The surface this nanobody covered on its target, a ThuA-like domain-containing protein, was built mostly from loops, with small contributions from helices and a strand. It offered aromatic rings and prolines to pack against, interspersed with histidines and charged side chains of both signs. All structures and binding outcomes here were computed, not measured.

Target sequence: MFRIAVYCIDSKLGYGGSILKLLVLSGGRHPYEESTPLLEQFLIGAGHEVLVTEDASVLCDKKKMAGFDSLVFNTRRENLPDFAELAFSKAEQESVTEYISNGGGFVCLHISTCVTDTWPEYHDITGGGWITGTSFHPPYGNFTVNVSNPSHEAVLGIEDFNTDDELYMGLAIKDGNDVFITGTAGEGTYPWGPDRSPTFMPAGTFPLGWTRPFGKGKVFVLLLGHDGKSFESPQFQQMVLNGINIVNS

Starting binder: EVQLVESGGRLVRTGGSLRLSCAASGRIRGDDLIGWFRQAPGKEREVVASIIWGSGKTWHADFVKGRFTISRDNAKNTVYLQMNSLKPEDTAVYYCAADSGGHGWGDGYQYWGQGTQVTVSS

Predicted structure:
Amino acid sequence: MFRIAVYCIDSKLGYGGSILKLLVLSGGRHPYEESTPLLEQFLIGAGHEVLVTEDASVLCDKKKMAGFDSLVFNTRRENLPDFAELAFSKAEQESVTEYISNGGGFVCLHISTCVTDTWPEYHDITGGGWITGTSFHPPYGNFTVNVSNPSHEAVLGIEDFNTDDELYMGLAIKDGNDVFITGTAGEGTYPWGPDRSPTFMPAGTFPLGWTRPFGKGKVFVLLLGHDGKSFESPQFQQMVLNGINIVNS
Amino acid sequence: EVQLVESGGRLVRTGGSLRLSCAASGRIRGDDLIGWFRQAPGKEREVVASIIWGSGKTWHADFVKGRFTISRDNAKNTVYLQMNSLKPEDTAVYYCAADSGGHGWGDGYQYWGQGTQVTVSS
């Protein structure tokens, strides 16, 4: 039986794109029971072969990794006392770095950009992202995502849209990122951090997604994607699919 | 805003069992982390076990594995810590805590109960 609604959409949705083998690393302190099944579903729906795992040791199996065209992180791996076994080992960090710099495609979603003290070089790969203790966001809610570079391949077929998500702020963004979307927020004061202190969060326009090179590889970062509701957005799904194509082009 | 109230702490003998309860009120999200911590006199507070509210996925510190089990009851907005094979070293004030409204990383639990005393006698 044929699911045709997606295939009736014009060529901007990448019917001419390559069929790829994808490794999705999931798991950690986010609602991955909501988001990862949706991610797998729309990647398979686009024709890709997808392996989902929470076991990061697979990254160290070079023969197995060579069988994947891209690595997709939808995972929260911090060096925390609880769930400590999820933190990337040194060998896993080195394997990711090698995979990408040798030409592997990399898609990094939302809190998967989180840098830890045991892997300070991670943002050299991603071009920035969440910094524990520094970064912040207003409460989860509805906001407008603006297409800031409409010629960027990541936003083909996408115009400004509303989403339910966390708008990340206080990020250390590196040079060399090709930003394709932003979010705009008014100022506010919200409880934040371990003591829930009132914290002023400035008005501004904040990058929410970009591409960059790393070695011979290509990197796609999308800071959206907190939960299942965020992943149900047709625009979110299309940007991830476009990002998969970009990092394998 | 989350409010947490612990109950069930008392004196028990070595080898005994005890169940602690943590009644949560306010808004609990699926990605909220609820944890049990303990603090013995003169010691730093340490995480004992935690649970992701929506998924029910749990974690237990090595020093309690096989003896303590965290669980939850969604309908009652309650988290439990079942403590078996208790040792004098388990004597502490036990706190329920929640990581809500932010990105949790080890020290990010923002809401704390007042604690319940567990004393394990020789």

Residues are numbered sequentially along each chain, not by an antibody scheme. In the starting model, binder L33 in CDR1 and I52 in CDR2 lay against target R29 and F83. Binder S50 and Y109 hydrogen-bonded to target D82, while binder K57 and D99 formed salt bridges with target E54 and R29, respectively. CDR3 also reached target H137, P194 and R196. Each variant was built on and compared with the baseline, the best design up to that point.

## Variant 1: D107→Y

Introducing D107→Y into the binder increased its predicted affinity for the target. The CDR3 aspartate had only grazed target P194, whereas tyrosine packed against target G133 and P194 and hydrogen-bonded to the G133 backbone. Its long, flat side chain probably suited this glycine and proline surface better than a short carboxylate. Binder H103 gave up contacts with target R76, W130 and H137, but the balance favored Y107, which entered the baseline.

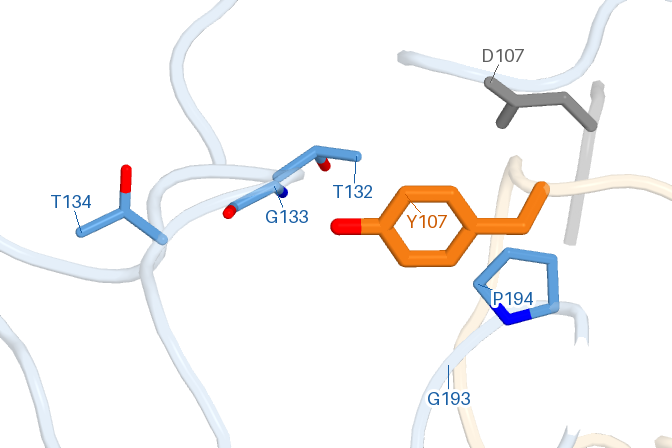
Binder D107→Y, with the old side chain gray, the new one orange, and target residues including G133 and P194 blue. Only one of the repeated predictions is pictured each time, with dashes for its possible hydrogen bonds; the text follows the consensus of the predictions, so the two can differ.

## Variant 2: I52→D

I52→D appeared severely detrimental to predicted binding. The CDR2 isoleucine had rested against target R29 and F83, and with aspartate no reliable bound arrangement emerged. A carboxylate near arginine might look attractive, but this site probably depended on nonpolar packing against the phenyl ring and the arginine's hydrocarbon stem. I52 stayed.

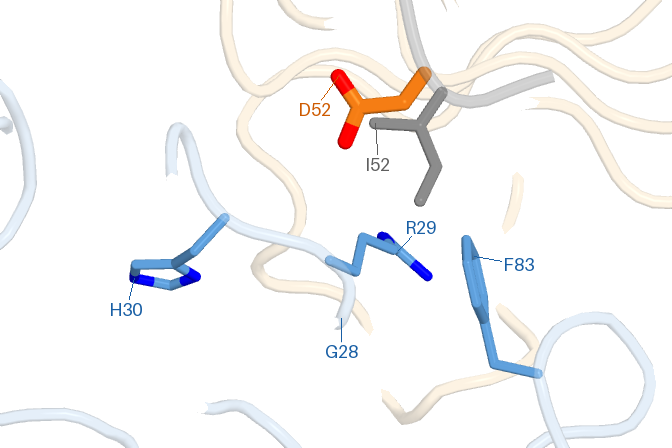
Binder I52→D beside target G28, R29, H30 and F83.

## Variant 3: I52→N/G54→R/Y111→L

Computed against the baseline, I52→N/G54→R/Y111→L was strongly negative for binding. Previously, binder I52 had packed against target R29 and F83, binder G54 had skimmed target E33, and binder Y111 had both packed against and hydrogen-bonded to target R196. The variant could not be placed with confidence and was dropped. A polar residue at 52 was a plausible cause, given the aspartate result, but the edits were not separated.

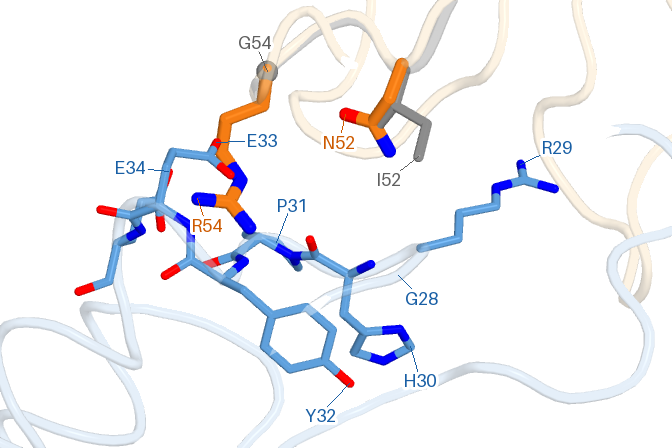
Binder I52→N/G54→R near target R29, H30 and E33, with the variant laid onto the earlier design's pose.

## Variant 4: G101→N

The G101→N variant was expected to bind about as well as the baseline. Glycine in CDR3 had lightly touched target R29, and asparagine added only glancing contacts with target W192, G193 and P194. Binder H103 picked up contacts with target I111, W130 and H137, yet these brought no clear advantage. G101 was kept.

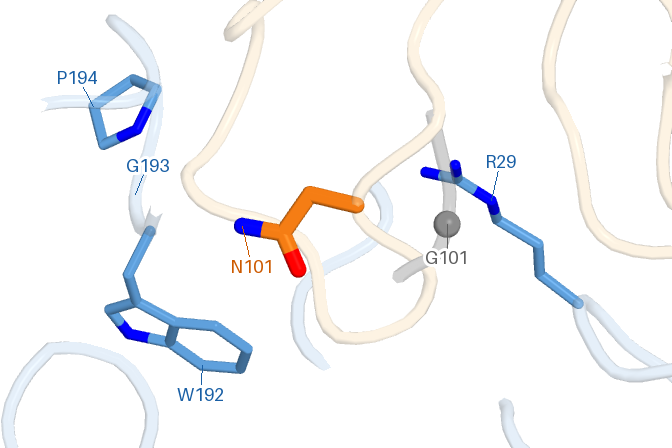
Binder G101→N among target R29, W192, G193 and P194.

## Variant 5: R29→S

Modeling suggested that, upon R29→S in its CDR1, the binder retained its affinity. In the baseline, this arginine formed a salt bridge with target E166 and a hydrogen bond to target H226, while serine made no persistent contact. Either those bonds contributed little, as is common near solvent, or new CDR3 packing against target L80, W192 and P194 offset them. The baseline stood.

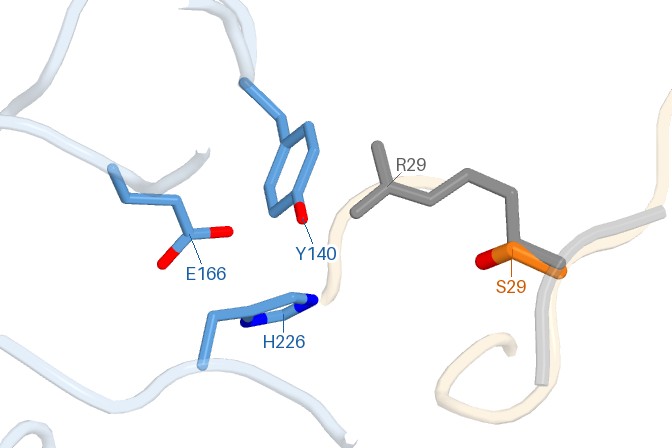
Binder R29→S with target Y140, E166 and H226.

## Variant 6: S100→V

Under S100→V, the interface was predicted to become neither stronger nor weaker. The CDR3 serine had brushed target R29, and valine brushed target R196 instead, so the added nonpolar bulk apparently found little to cover. Binder H103 gained packing against target W192, while binder R29 lost its salt bridge to target E166. The edit was not carried forward.

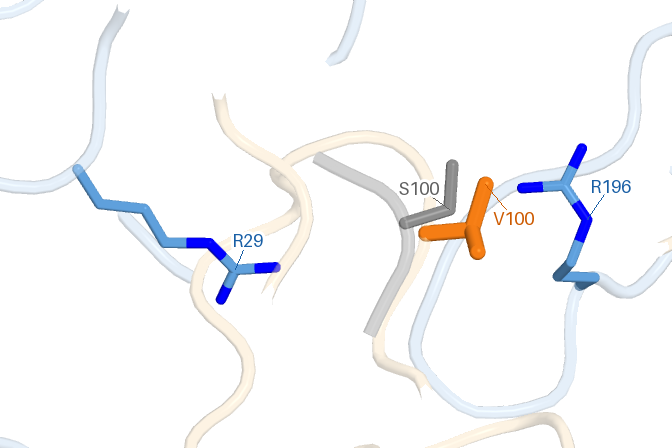
Binder S100→V with target R29 and R196.

## Variant 7: Y111→W

Introducing Y111→W left the binder's predicted affinity essentially unchanged. At the end of CDR3, tryptophan preserved the tyrosine's packing against target R196 but not its hydrogen bond, suggesting that an aromatic face sufficed. Other shifts may have canceled out: binder W59 gained a hydrogen bond to target E85, while the salt bridge to target E166 disappeared. Y111 remained.

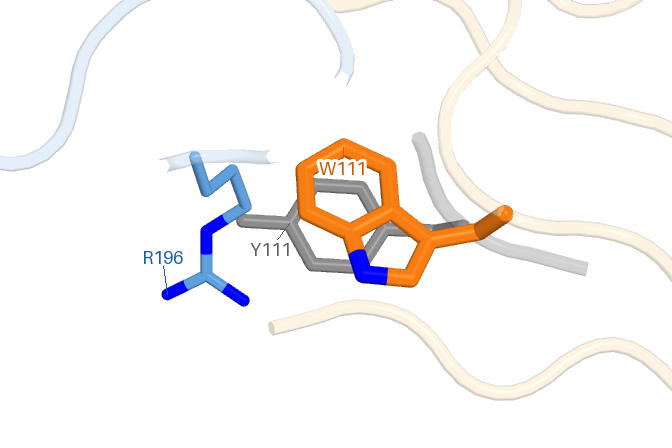
Binder Y111→W beside target R196.

## Variant 8: I52→A/T58→W/Y107→T

I52→A/T58→W/Y107→T appeared highly detrimental to modeled binding, and no dependable complex was obtained. Alanine removed most of the side chain that had met target R29 and F83. Tryptophan added bulk where binder T58 had scarcely reached target F83, and threonine removed the ring lying on target G133 and P194. Lost packing was a reasonable explanation, though no single edit could be blamed. None was kept.

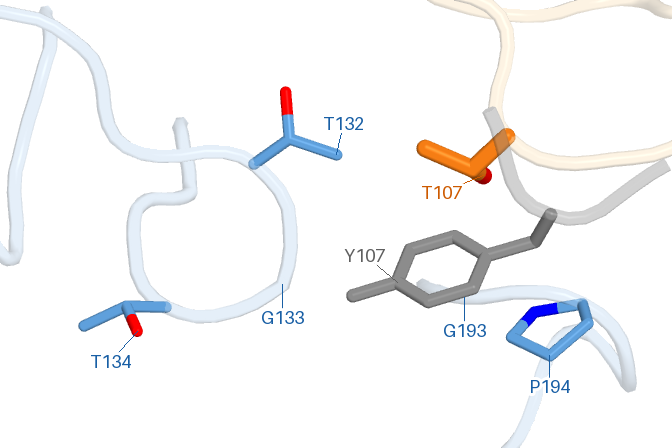
Binder Y107→T near target G133 and P194, with the variant laid onto the earlier design's pose.

## Variant 9: G30→S

The computed effect of G30→S on binding was positive. The CDR1 glycine had made only marginal contact with target E33, whereas serine hydrogen-bonded to this helix residue. A small hydroxyl suits a nearby carboxylate, and replacing glycine may also have steadied the loop. Binder W105 gained packing against target P194, and target E166 lost both its salt bridge with binder R29 and its like-charge proximity to binder D31. S30 joined Y107 in the baseline.

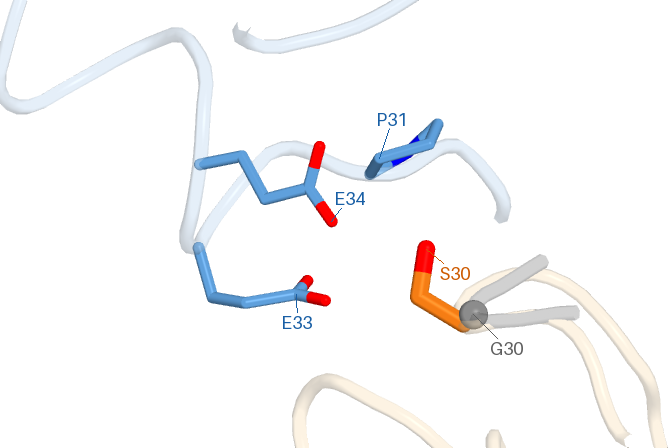
Binder G30→S with target P31, E33 and E34.

## Variant 10: Y107→R

The Y107→R variant was expected to bind about as tightly as the new baseline. In that baseline, binder Y107 had moved to pack against target P81 and D82 and hydrogen-bond to D82. Arginine merely skirted target N79 and T132. The contacts did not explain why this loss cost so little. Tyrosine was retained.

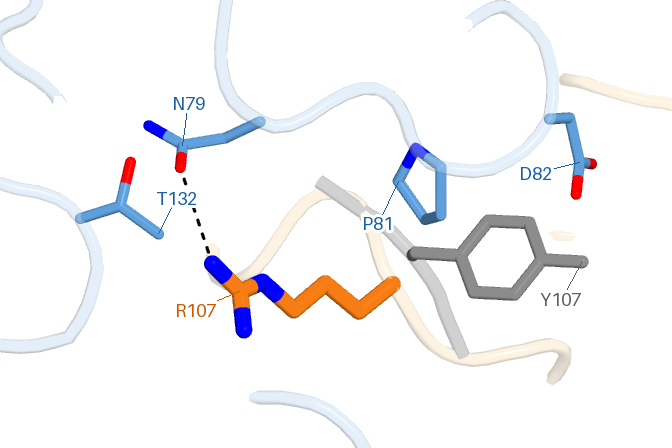
Binder Y107→R with target N79, P81, D82 and T132.

## Variant 11: D31→H

Modeling suggested that, upon D31→H, the binder lost much of its affinity. The CDR1 aspartate had fitted against target R29, H30 and P31, with a backbone hydrogen bond to target R29. Histidine yielded no trustworthy pose. Its ring may have crowded this loop, or the negative charge may have mattered beside the target's arginine. D31 stayed.

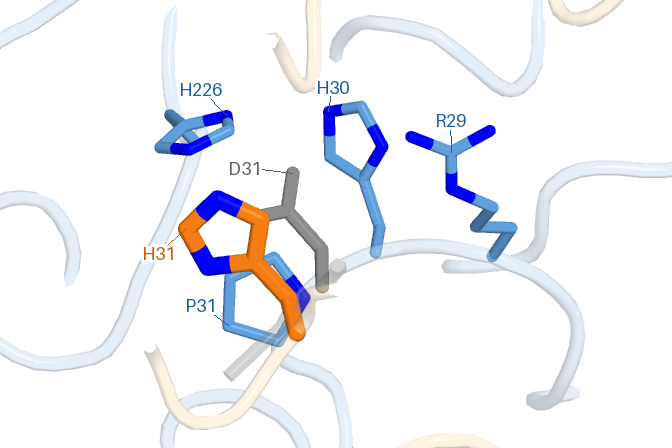
Binder D31→H with target R29, H30, P31 and H226.

## Variant 12: I52→V

Under I52→V, the interface was predicted to become far weaker. Valine is nonpolar and branched like isoleucine and only one carbon smaller, yet the model no longer settled on a bound arrangement. Hydrophobicity alone therefore seemed insufficient, and the full reach of isoleucine was probably needed to meet target R29 and F83. The edit was discarded.

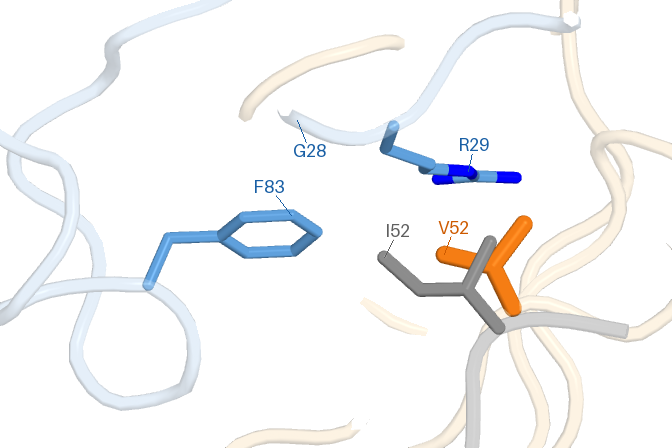
Binder I52→V beside target G28, R29 and F83.

## Variant 13: G54→Y/Y107→R/Y111→Q

Introducing G54→Y/Y107→R/Y111→Q sharply decreased predicted affinity and left the binder's placement uncertain. In the baseline, binder Y107 lay on target P81 and D82, while binder G54 and Y111 only grazed target E33 and R196, respectively. Since Y107→R alone had been tolerated, suspicion fell on the other edits or the combination. A bulky ring at 54 might have distorted CDR2, but this was not tested separately. The baseline was unchanged.

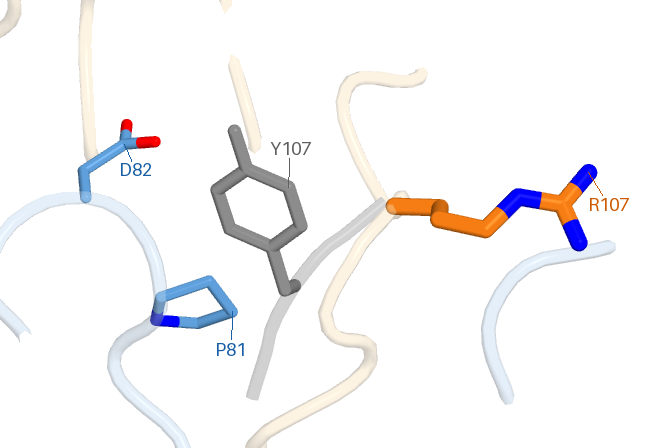
Binder Y107→R near target P81 and D82, with the variant laid onto the earlier design's pose.

## Variant 14: S30→K/S50→K/T58→I

Compared with the baseline, S30→K/S50→K/T58→I was computed to be strongly negative for binding. Binder position 30 traded its hydrogen bond to target E33 for a salt bridge with target E54. Position 50 traded its hydrogen bond to target D82 for a salt bridge with the same residue, and position 58 still hardly touched target F83.

The binder also shifted as a whole. Its K57 lost target E54, its I52 lost packing against target R29, and its D31 lost the backbone hydrogen bond to that arginine. The new charge pairs apparently could not repay the disturbed fit, and all three edits were dropped.

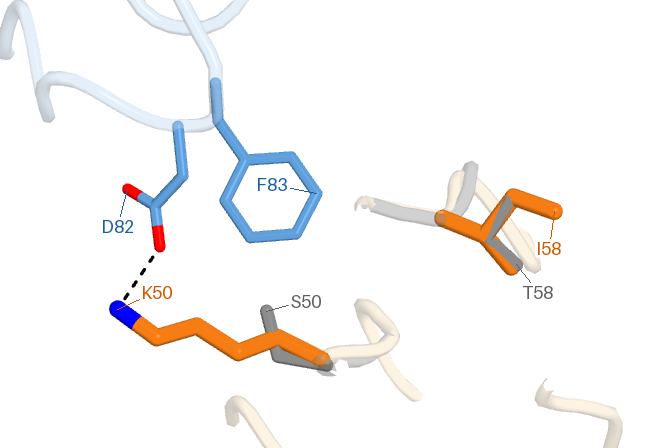
Binder S50→K/T58→I near target D82 and F83, with the old binder laid onto the new pose.

## Variant 15: Y109→E

The Y109→E variant was expected to bind far less tightly than the baseline. The CDR3 tyrosine had hydrogen-bonded to target D82, and glutamate produced no convincing complex. Replacing a hydrogen-bond donor with a carboxylate likely both removed that bond and set two negative charges close together. Y109 was kept.

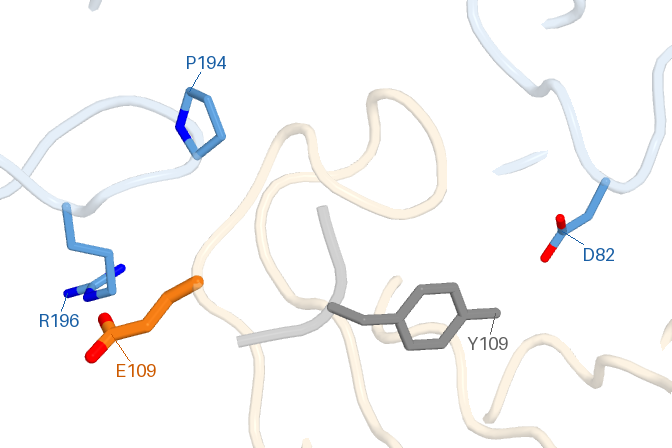
Binder Y109→E with target D82, P194 and R196, with the variant laid onto the earlier design's pose.

## Variant 16: R29→K/L33→I/H103→D

Modeling suggested that, upon R29→K/L33→I/H103→D, the binder gained affinity. Binder position 29 had no lasting contact before or after, and isoleucine at 33 packed against target R29 and F83 as leucine had.

The visible change was in CDR3. Binder H103 had by now sat only loosely among target residues including H137 and E166. Aspartate formed a salt bridge with target R196, packed against target W192 and made a backbone hydrogen bond to target H137. Binder G101 and G104 gained backbone hydrogen bonds to target R76 and W130, respectively, although binder D99 lost one to target R29. The charge pair may have helped seat the loop, but no variant isolated H103→D. All three edits entered the baseline.

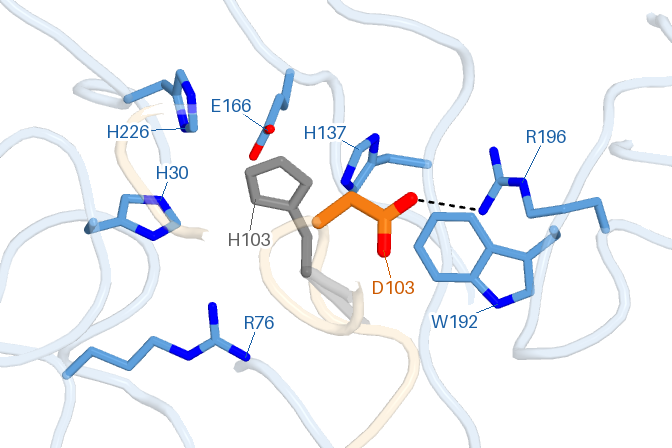
Binder H103→D among target residues including R76, H137, W192 and R196.

## Variant 17: Q110→R

Under Q110→R, the modeled interface became much weaker. Both glutamine and arginine packed against target P194 from CDR3, so the direct contacts did not explain the drop. Repulsion was one possibility, since the edit added positive charge near target R196, and binder K29 now also approached that arginine. New hydrogen bonds from binder D31 to target H30 and from binder W59 to the target D82 backbone evidently did not compensate. Q110 stayed.

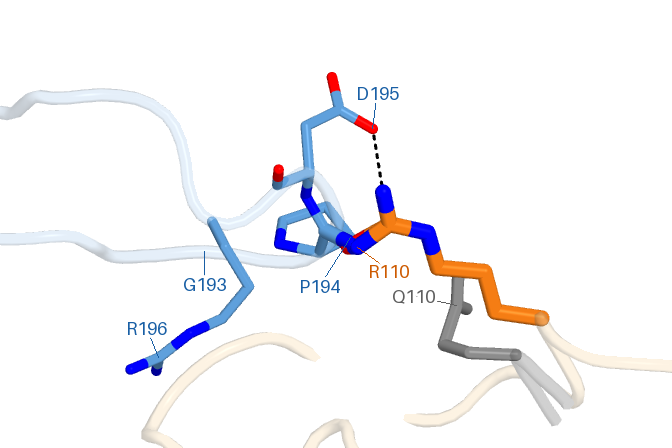
Binder Q110→R with target G193, P194, D195 and R196.

## The design and its interface

Variant 16 was the best overall and was predicted to bind far better than the start. It carried R29→K/G30→S/L33→I/H103→D/D107→Y.

Final binder: EVQLVESGGRLVRTGGSLRLSCAASGRIKSDDIIGWFRQAPGKEREVVASIIWGSGKTWHADFVKGRFTISRDNAKNTVYLQMNSLKPEDTAVYYCAADSGGDGWGYGYQYWGQGTQVTVSS

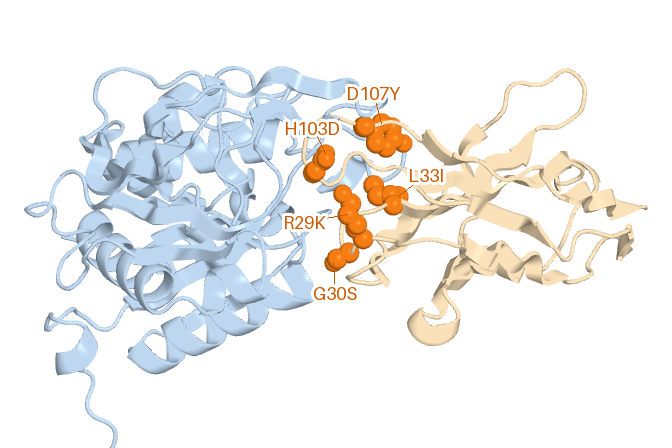
The whole final complex, with the target pale blue, the binder pale orange, and side chains that differ from the start as orange spheres.

The predictions favored a close nonpolar fit against target R29 and F83, supplied by binder I33 and I52, with W59 also on F83. Around it, they favored hydroxyl donors at binder 50 and 109 for target D82, serine at 30 for target E33, and aspartate at 31. Binder K57 and D99 supplied salt bridges but were never varied. In CDR3, tyrosine was preferred to aspartate at 107, although arginine later served about as well. Aspartate at 103, facing target R196, was favored as part of a combined edit. Binder positions 29, 100, 101 and 111 tolerated the single edits tried without benefit.

The predictions argued against shortening or charging binder I52, and against histidine at 31, glutamate at 109 and arginine at 110. They also disfavored gaining salt bridges at the cost of the pose. In these models, the target was best served by intact packing on its R29 and F83, surrounded by polar partners that fitted without displacing it.